Target, the DNA replication complex GINS protein PSF3 from Dimargaritaceae (possibly one domain of it): MEDYYDIEAILADQQRIPCVLLVDTPGLGMGDGDHHSAAGSNGGGNVIPAQTKLELPYWLAEAMAANDLCELQMPKPFGSRMRRTLQASCYNVNFHSLCPYFYQFGLKLAAALDEPQLNELLADVYRQRLALILDAAQRADSQNMAEFVIQLDESERQVYKVAKRGTHAVREWQRGQLNRLQMAEVLKPFRER

Starting binder, a minibinder of 63 residues: SRLKELLEEVEEILEENKGNSKKIKKALKFKKIFYRMELYGYRPSDEFLIFLYEVFIKPIKKS

Predicted complex (target, then binder):
Amino acid sequence: MEDYYDIEAILADQQRIPCVLLVDTPGLGMGDGDHHSAAGSNGGGNVIPAQTKLELPYWLAEAMAANDLCELQMPKPFGSRMRRTLQASCYNVNFHSLCPYFYQFGLKLAAALDEPQLNELLADVYRQRLALILDAAQRADSQNMAEFVIQLDESERQVYKVAKRGTHAVREWQRGQLNRLQMAEVLKPFRER
Amino acid sequence: SRLKELLEEVEEILEENKGNSKKIKKALKFKKIFYRMELYGYRPSDEFLIFLYEVFIKPIKKS
Repeated sequence: MEDYYDIEAILADQQRIPCVLLVDTPGLGMGDGDHHSAAGSNGGGNVIPAQTKLELPYWLAEAMAANDLCELQMPKPFGSRMRRTLQASCYNVNFHSLCPYFYQFGLKLAAALDEPQLNELLADVYRQRLALILDAAQRADSQNMAEFVIQLDESERQVYKVAKRGTHAVREWQRGQLNRLQMAEVLKPFRER
Repeated sequence: SRLKELLEEVEEILEENKGNSKKIKKALKFKKIFYRMELYGYRPSDEFLIFLYEVFIKPIKKS
């Protein structure tokens, strides 16, 4: 596996992508397993004809496109309408409902569809939202942040989680410094004795 | 099943072609598809598996 140690990149592969088949493709539509077409179906049997538009999981579509079996299309979450929305304002977008692996999948799409401008958008959006994520992590002790966190993409959720732990660890360290100073005051007479 | 037979053949091809990074990469891409199918519970037809084998593996054996 090319991304063996990056679980979120692996899970991003599960995202569906619209594509157009370039060749007649046998057996593809029967992958759900619960429907058995009658033998000798007039609809081309188990073959899906070339030029059929369908959605495939990215891990399959990417491999097929690399061998000229299909042509990938840009999914709606990364289409021109969504890009204009994100350029105008990216702060109130619910990435979890839009695309849970928005950044990871977007990076794959930019490479696969030769769209380097998408990389710039992803970087800009990530940087702008990062300040909100870090601020929310600092406020997590005093405010319920669950509704904010639910709307984050999975990469953003990991940043939030790490930042929240870091904020807590600094606060516990500060309490430990105070305890050490107080303990040192208590122990001073014994050490001088 | 038919998938297991194809995977065993791919393992033999990987062993026979050690040192040829191009052939190894193609064979590993086929294995990646299989492991994703297993991971996500995707149940392909035998016809589709044979189709993928013809695309990914058969050219390795010819070259």

The site on the target comprised a helical stretch bearing I10, D13 and Q14, a second helix running from W59 to N67, the strand residues R16, L56 and P57, and loop residues including V23 to L28, M30 and L69. All structures and binding outcomes described here were computed, not measured.

The starting binder met this surface mainly with its second and third helices. From helix 2, I33 lay against target A63, while R36, M37 and Y40 gathered around target W59, with R36 also forming a salt bridge to target D13. S45, in the connecting loop, hydrogen-bonded to the backbone of target G27. From helix 3, F48 and F51 covered the target loop around T25, and V55 and F56 reached target N67. Each variant was made from the best design so far, called the reference, and compared with it.

The first variant carried F48→D and was, by the model's reckoning, a far weaker binder than the starting design. F48 had rested against target T25, G27, L28 and L60. With aspartate there, no reliable pose emerged, so the new contacts could not be read. A carboxylate is costly to strip of water, and this largely nonpolar patch probably offered it nothing in return. The starting design remained the reference.

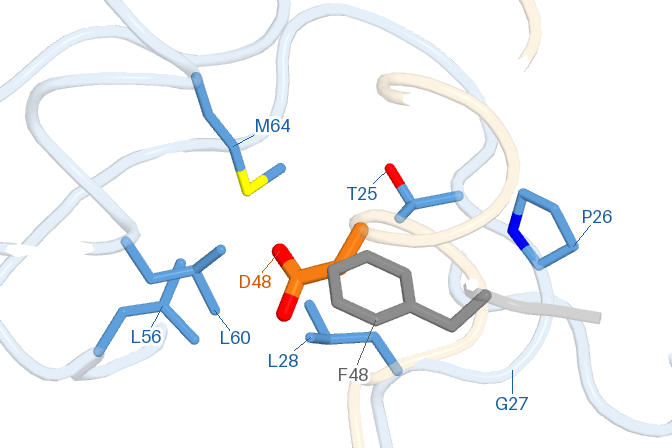
F48→D, with the variant laid onto the earlier design's pose, near target T25, G27, L28 and L60; in the close-ups the old side chain is gray, the new one orange and the target's residues blue. In every panel, a dashed line is a polar contact in that particular model; the text counts only contacts that most of the models share.

With M37→F in helix 2, the computed interface was better than that of the reference. Methionine had packed against target W59 alone, whereas phenylalanine kept that contact and added target M30 and L60. Its broad, rigid ring probably filled this hydrophobic surface more completely. Elsewhere, binder Y42 gained a hydrogen bond to target R16, and binder F48 lost its contact with target G27. This variant became the reference.

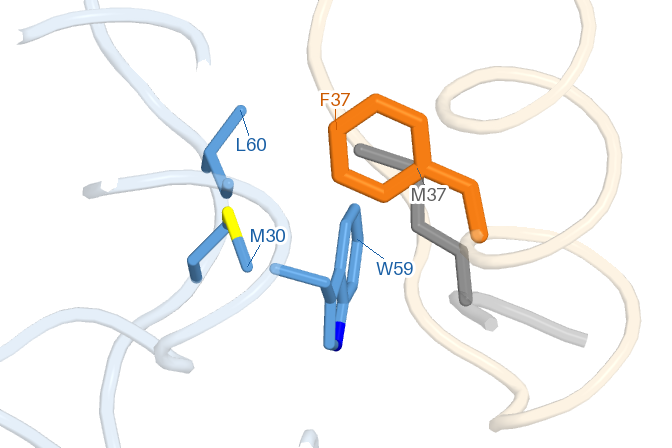
M37→F with target M30, W59 and L60.

The pair Y40→F and F56→M looked like an improvement in the prediction. Y40 had hydrogen-bonded to the backbone of target I10 and packed against target Q14 and W59. Lacking the hydroxyl, F40 lay against I10 and Q14 instead. In helix 3, M56 only grazed target A63 and N67, on which F56 had rested.

Neighbouring binder residues gained contacts: K32 formed a salt bridge with target D13, R36 reached target I10, and Y42 hydrogen-bonded to target Q14. The benefit may have come from helix 2 seating more closely, but neither edit could be credited alone. Both were carried forward.

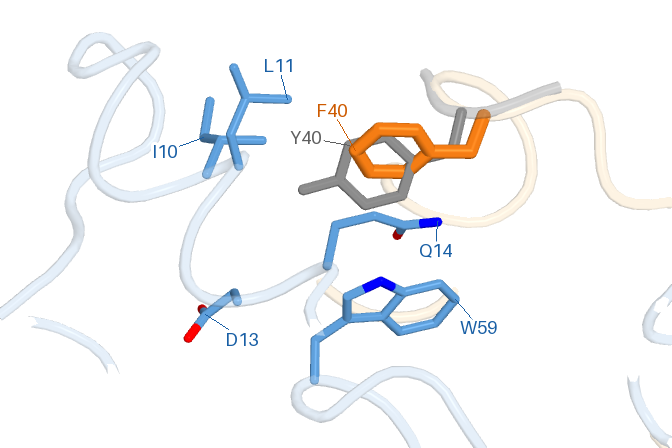
Y40→F with target I10, D13, Q14 and W59.

Carrying R2→L and F40→Y, the binder was predicted to interact more weakly with the target than the reference did. Position 2, in helix 1, made no lasting target contact as either residue. Y40 recovered its hydrogen bond to the backbone of target I10 and its contact with target W59, and binder F48 regained target G27. However, binder K29, R36 and F37 lost their packing against target A63, I10 and L60, respectively. The tyrosine was the likelier cause, since it sat in the interface, although an indirect effect of L2 could not be excluded. An added hydrogen bond had not ensured a better design, and both edits were dropped.

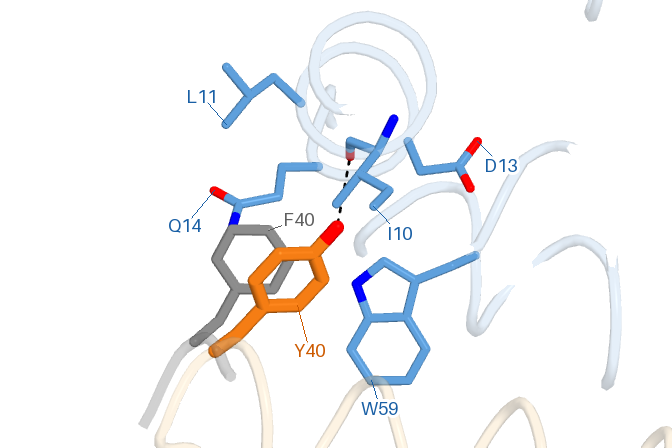
F40→Y with target I10, Q14 and W59.

The combination of R36→Y and L52→Y was flagged for a large predicted loss of affinity. R36 had paired its charge with target D13 and packed against target I10 and W59, while L52, in helix 3, had lain at the fringe of target L60, M64 and L69. The variant could not be placed on the target with confidence. Tyrosine could not replace the salt bridge at position 36 and may have been too bulky at 52, but the two effects were not separable. The reference stood.

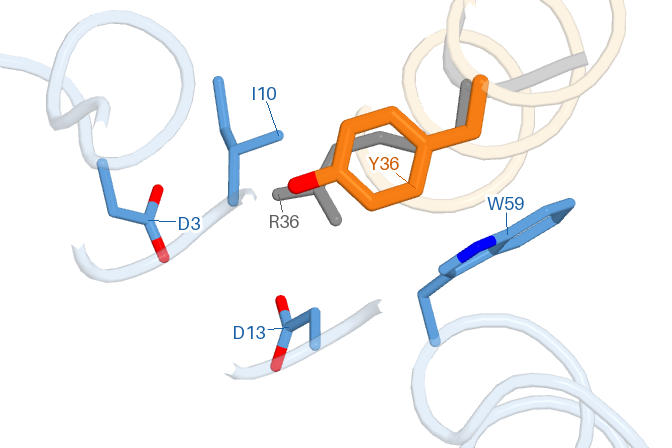
R36→Y with target I10, D13 and W59.

The model judged the M56→R variant a far weaker binder than the reference. Arginine, like methionine, only brushed target A63 and N67, and the one contact lost was between binder F51 and target V23. So small a change did not explain the size of the effect. One possibility was that a positive charge was poorly accommodated in a place previously held by nonpolar phenylalanine and methionine. M56 was retained.

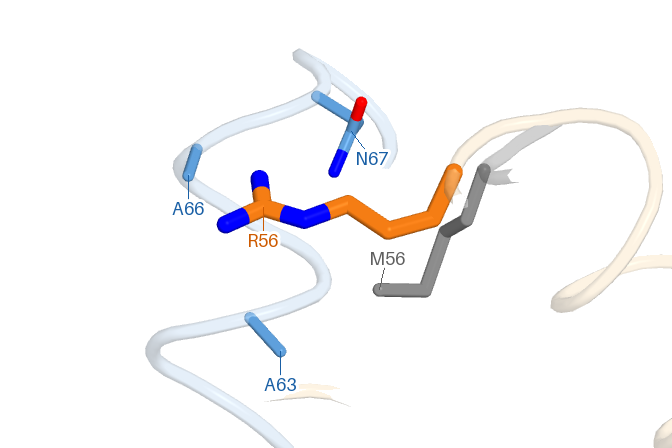
M56→R with target A63, A66 and N67.

For R43→K together with L52→R, the modelled interface was far worse than that of the reference. No dependable pose was obtained. R43, in the loop, had made only glancing contact with target G29, and lysine preserved its charge. The more drastic edit was at position 52, which brought a charge close to the hydrophobic target residues L60, M64 and L69. Both variants that replaced L52 had lost their pose, suggesting that the leucine mattered more than its light contacts implied, though each carried a second edit. Neither R43→K nor L52→R was kept.

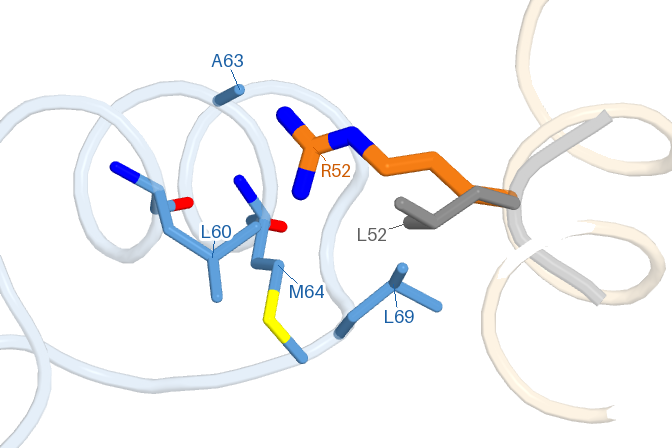
L52→R, with the variant laid onto the earlier design's pose, near target L60, M64 and L69.

The double edit F40→N and V55→A appeared to make little difference to predicted binding. N40 exchanged the ring's packing against target I10 and Q14 for a hydrogen bond to Q14, while binder Y42 lost its own bond to that residue. In helix 3, A55 kept valine's contact with target L69 but no longer reached target N67. Unless the two effects cancelled, neither position strictly required its larger side chain. The reference was unchanged.

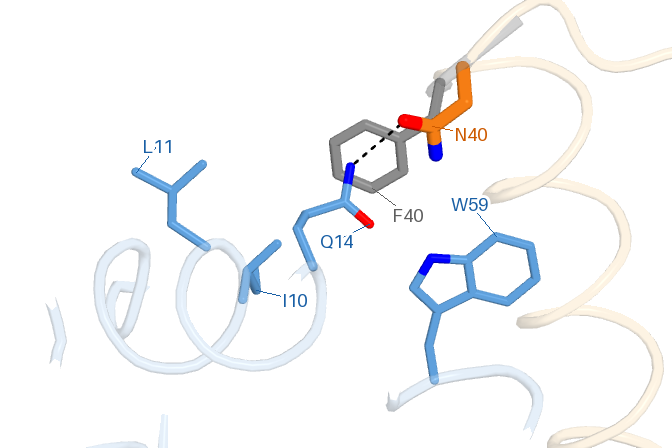
F40→N with target I10, Q14 and W59.

Bearing R36→I, the binder formed a weaker predicted interaction than the reference. Isoleucine preserved the packing against target I10 and W59 but could not form the salt bridge to target D13. Binder K32 lost its bridge to D13 as well, and binder Y42 its hydrogen bond to target R16. New contacts, from binder Y35 to target Y5 and binder F40 to target L11, did not make up the difference. This single edit suggested that arginine contributed through its charged tip, beyond the packing supplied by its stem. R36 stayed.

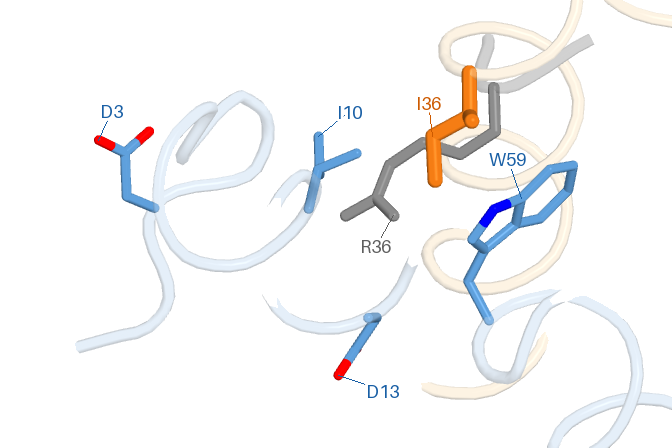
R36→I with target I10, D13 and W59.

The edit V55→K registered as probably neutral for predicted affinity. Lysine kept the contact with target L69 and gave up target N67, against which binder M56 now packed. Its methylene groups could presumably stand in for valine while its charge stayed in solvent. The model thus tolerated a positive charge at position 55, although it had not at the adjacent 56. The edit was not adopted.

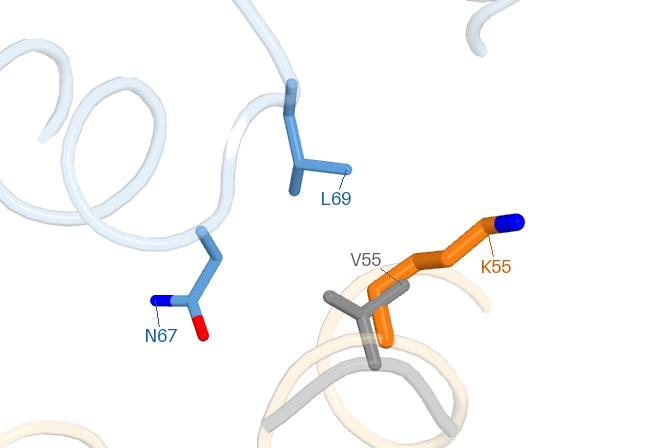
V55→K with target N67 and L69.

According to the model, the F48→T variant was about as good a binder as the reference. F48 had been packing against target T25, L28, L60 and M64. Threonine retained only L28 but added a hydrogen bond to the backbone of target G27, as binder S45 lost its own. Binder I33 gained target L60, and binder F51 lost target V23. Set beside the aspartate variant, made in an earlier background, this suggested that position 48 could do without a ring but was ill suited to a negative charge. F48 was kept.

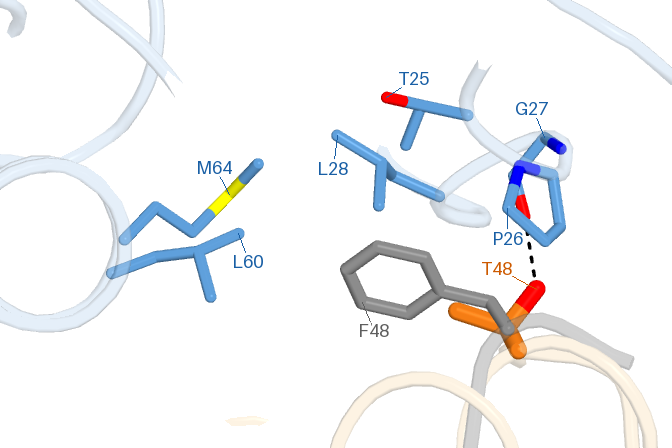
F48→T with target T25, G27, L28, L60 and M64.

With Y42→F and P59→T, the calculated interface was better than that of the reference. In the loop, Y42 had hydrogen-bonded to target Q14 and R16 and packed against target M30, P57 and W59. F42 made neither bond and lay against target P57 and L60, a nonpolar surface suited to a plain ring. Near the end of helix 3, P59 had had no persistent target contact, whereas T59 hydrogen-bonded to target N67. Replacing proline also restored a backbone amide hydrogen, which may have steadied the helix.

Elsewhere, binder F48 regained target G27, while binder K29 and F51 lost target A63 and V23, respectively. Either edit, or both, could have supplied the gain, and the pair entered the reference together.

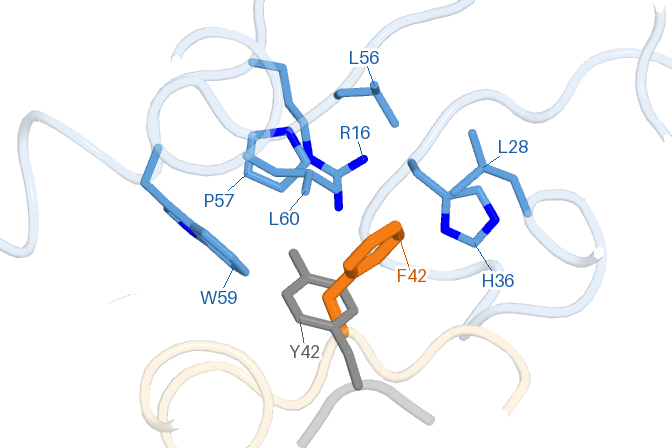
Y42→F with target R16, P57, W59 and L60.

The binder edit L28→R, in helix 2, looked like an even exchange in the prediction. Neither side chain touched the target consistently, which probably explained the indifference. Binder K29 and F42 picked up target A63 and M30, respectively, and binder E47 lost target P26, with no evident net effect. The leucine remained.

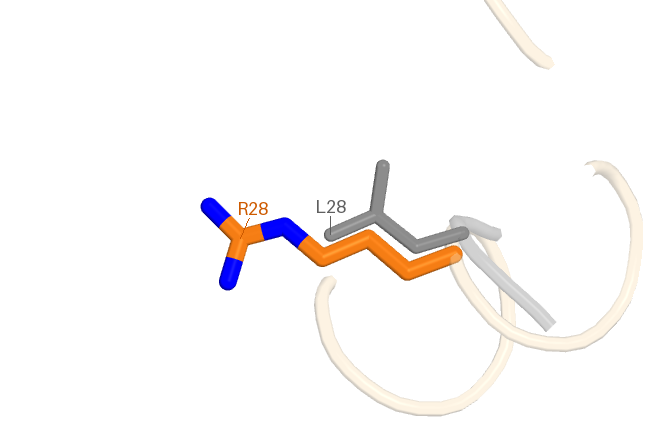
L28→R on the binder, with no target residue close enough to be drawn.

Carrying F40→Y and F42→Y, the binder was expected to interact far more weakly than the reference. Y40 packed against target Q14 and W59, losing phenylalanine's contact with target I10. Y42 lay against target M30 in place of P57 and L60. Neither tyrosine hydrogen-bonded to the target, so the hydroxyls may have displaced the rings without compensation. The contacts did not fully account for so large a loss, since earlier designs had accommodated both tyrosines, and the blame could not be divided between them. Both phenylalanines were retained.

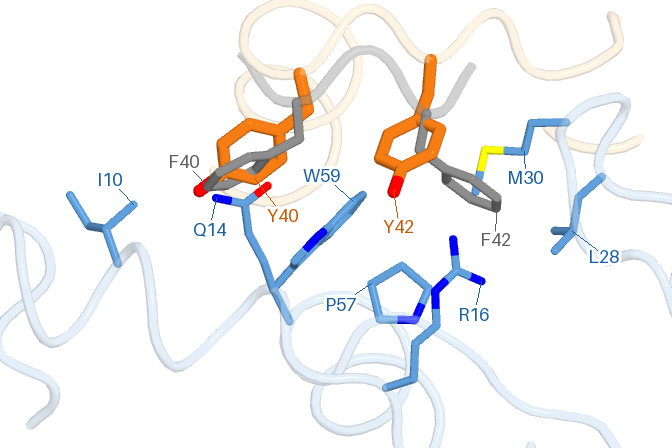
F40→Y and F42→Y with target I10, Q14, M30, P57 and W59.

The loop edit S45→P was marked as probably leaving the computed affinity unchanged. Serine had packed against target G27 and made two hydrogen bonds to its backbone, one from its own main chain. Proline, with neither a hydroxyl nor an amide hydrogen, kept only the packing. The bonds may have been worth little, or a stiffer loop may have offset their loss. S45 was left in place.

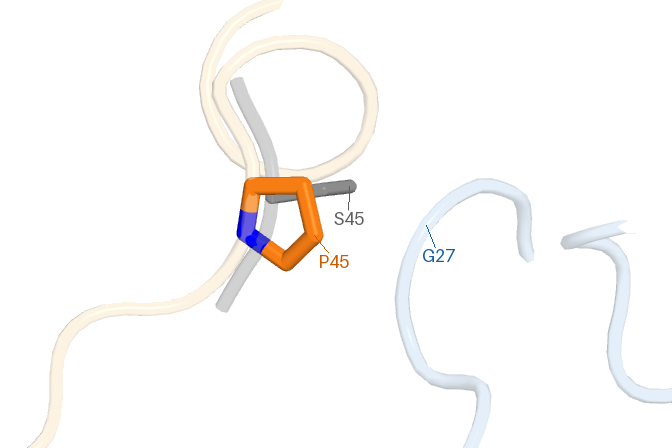
S45→P with target G27.

The best design overall therefore combined M37→F, Y40→F, F56→M, Y42→F and P59→T. It was predicted to bind far better than the starting design, and its interface was modelled with confidence.

Final binder: SRLKELLEEVEEILEENKGNSKKIKKALKFKKIFYRFELFGFRPSDEFLIFLYEVMIKTIKKS

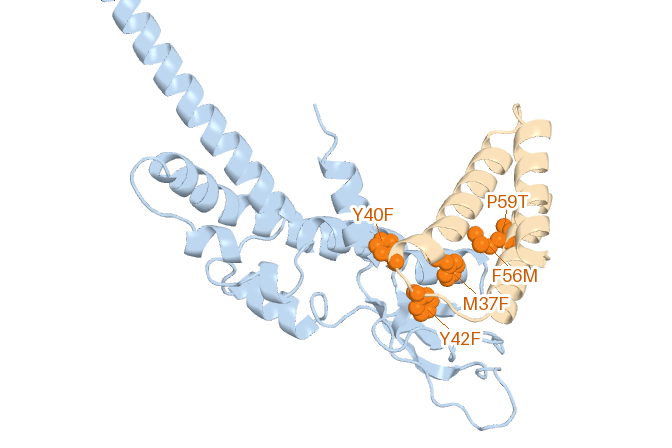
The whole final complex, with the target pale blue, the binder pale orange and the side chains that differ from the start as orange spheres.

For this target, the predictions favored a hydrophobic centre with a few polar anchors. Phenylalanine at binder position 37, against target W59 and L60, was the one gain traced to a single edit. Phenylalanines at 40 and 42 covered target I10 and Q14, and P57 and L60, respectively, and variants that restored tyrosine fared worse. Target D13 was best met by positive charge, from binder R36 supported by K32. Along helix 3, F48 and F51 covered the target loop around T25, V55 lay against target L69, and T59 offered a hydrogen bond to target N67, though its separate worth was untested.

The predictions left room for threonine at binder position 48, lysine at 55, proline at 45 and arginine at 28. They argued against aspartate at 48, arginine at 56, removal of the charge at 36 and, less certainly, a bulky or charged replacement for L52.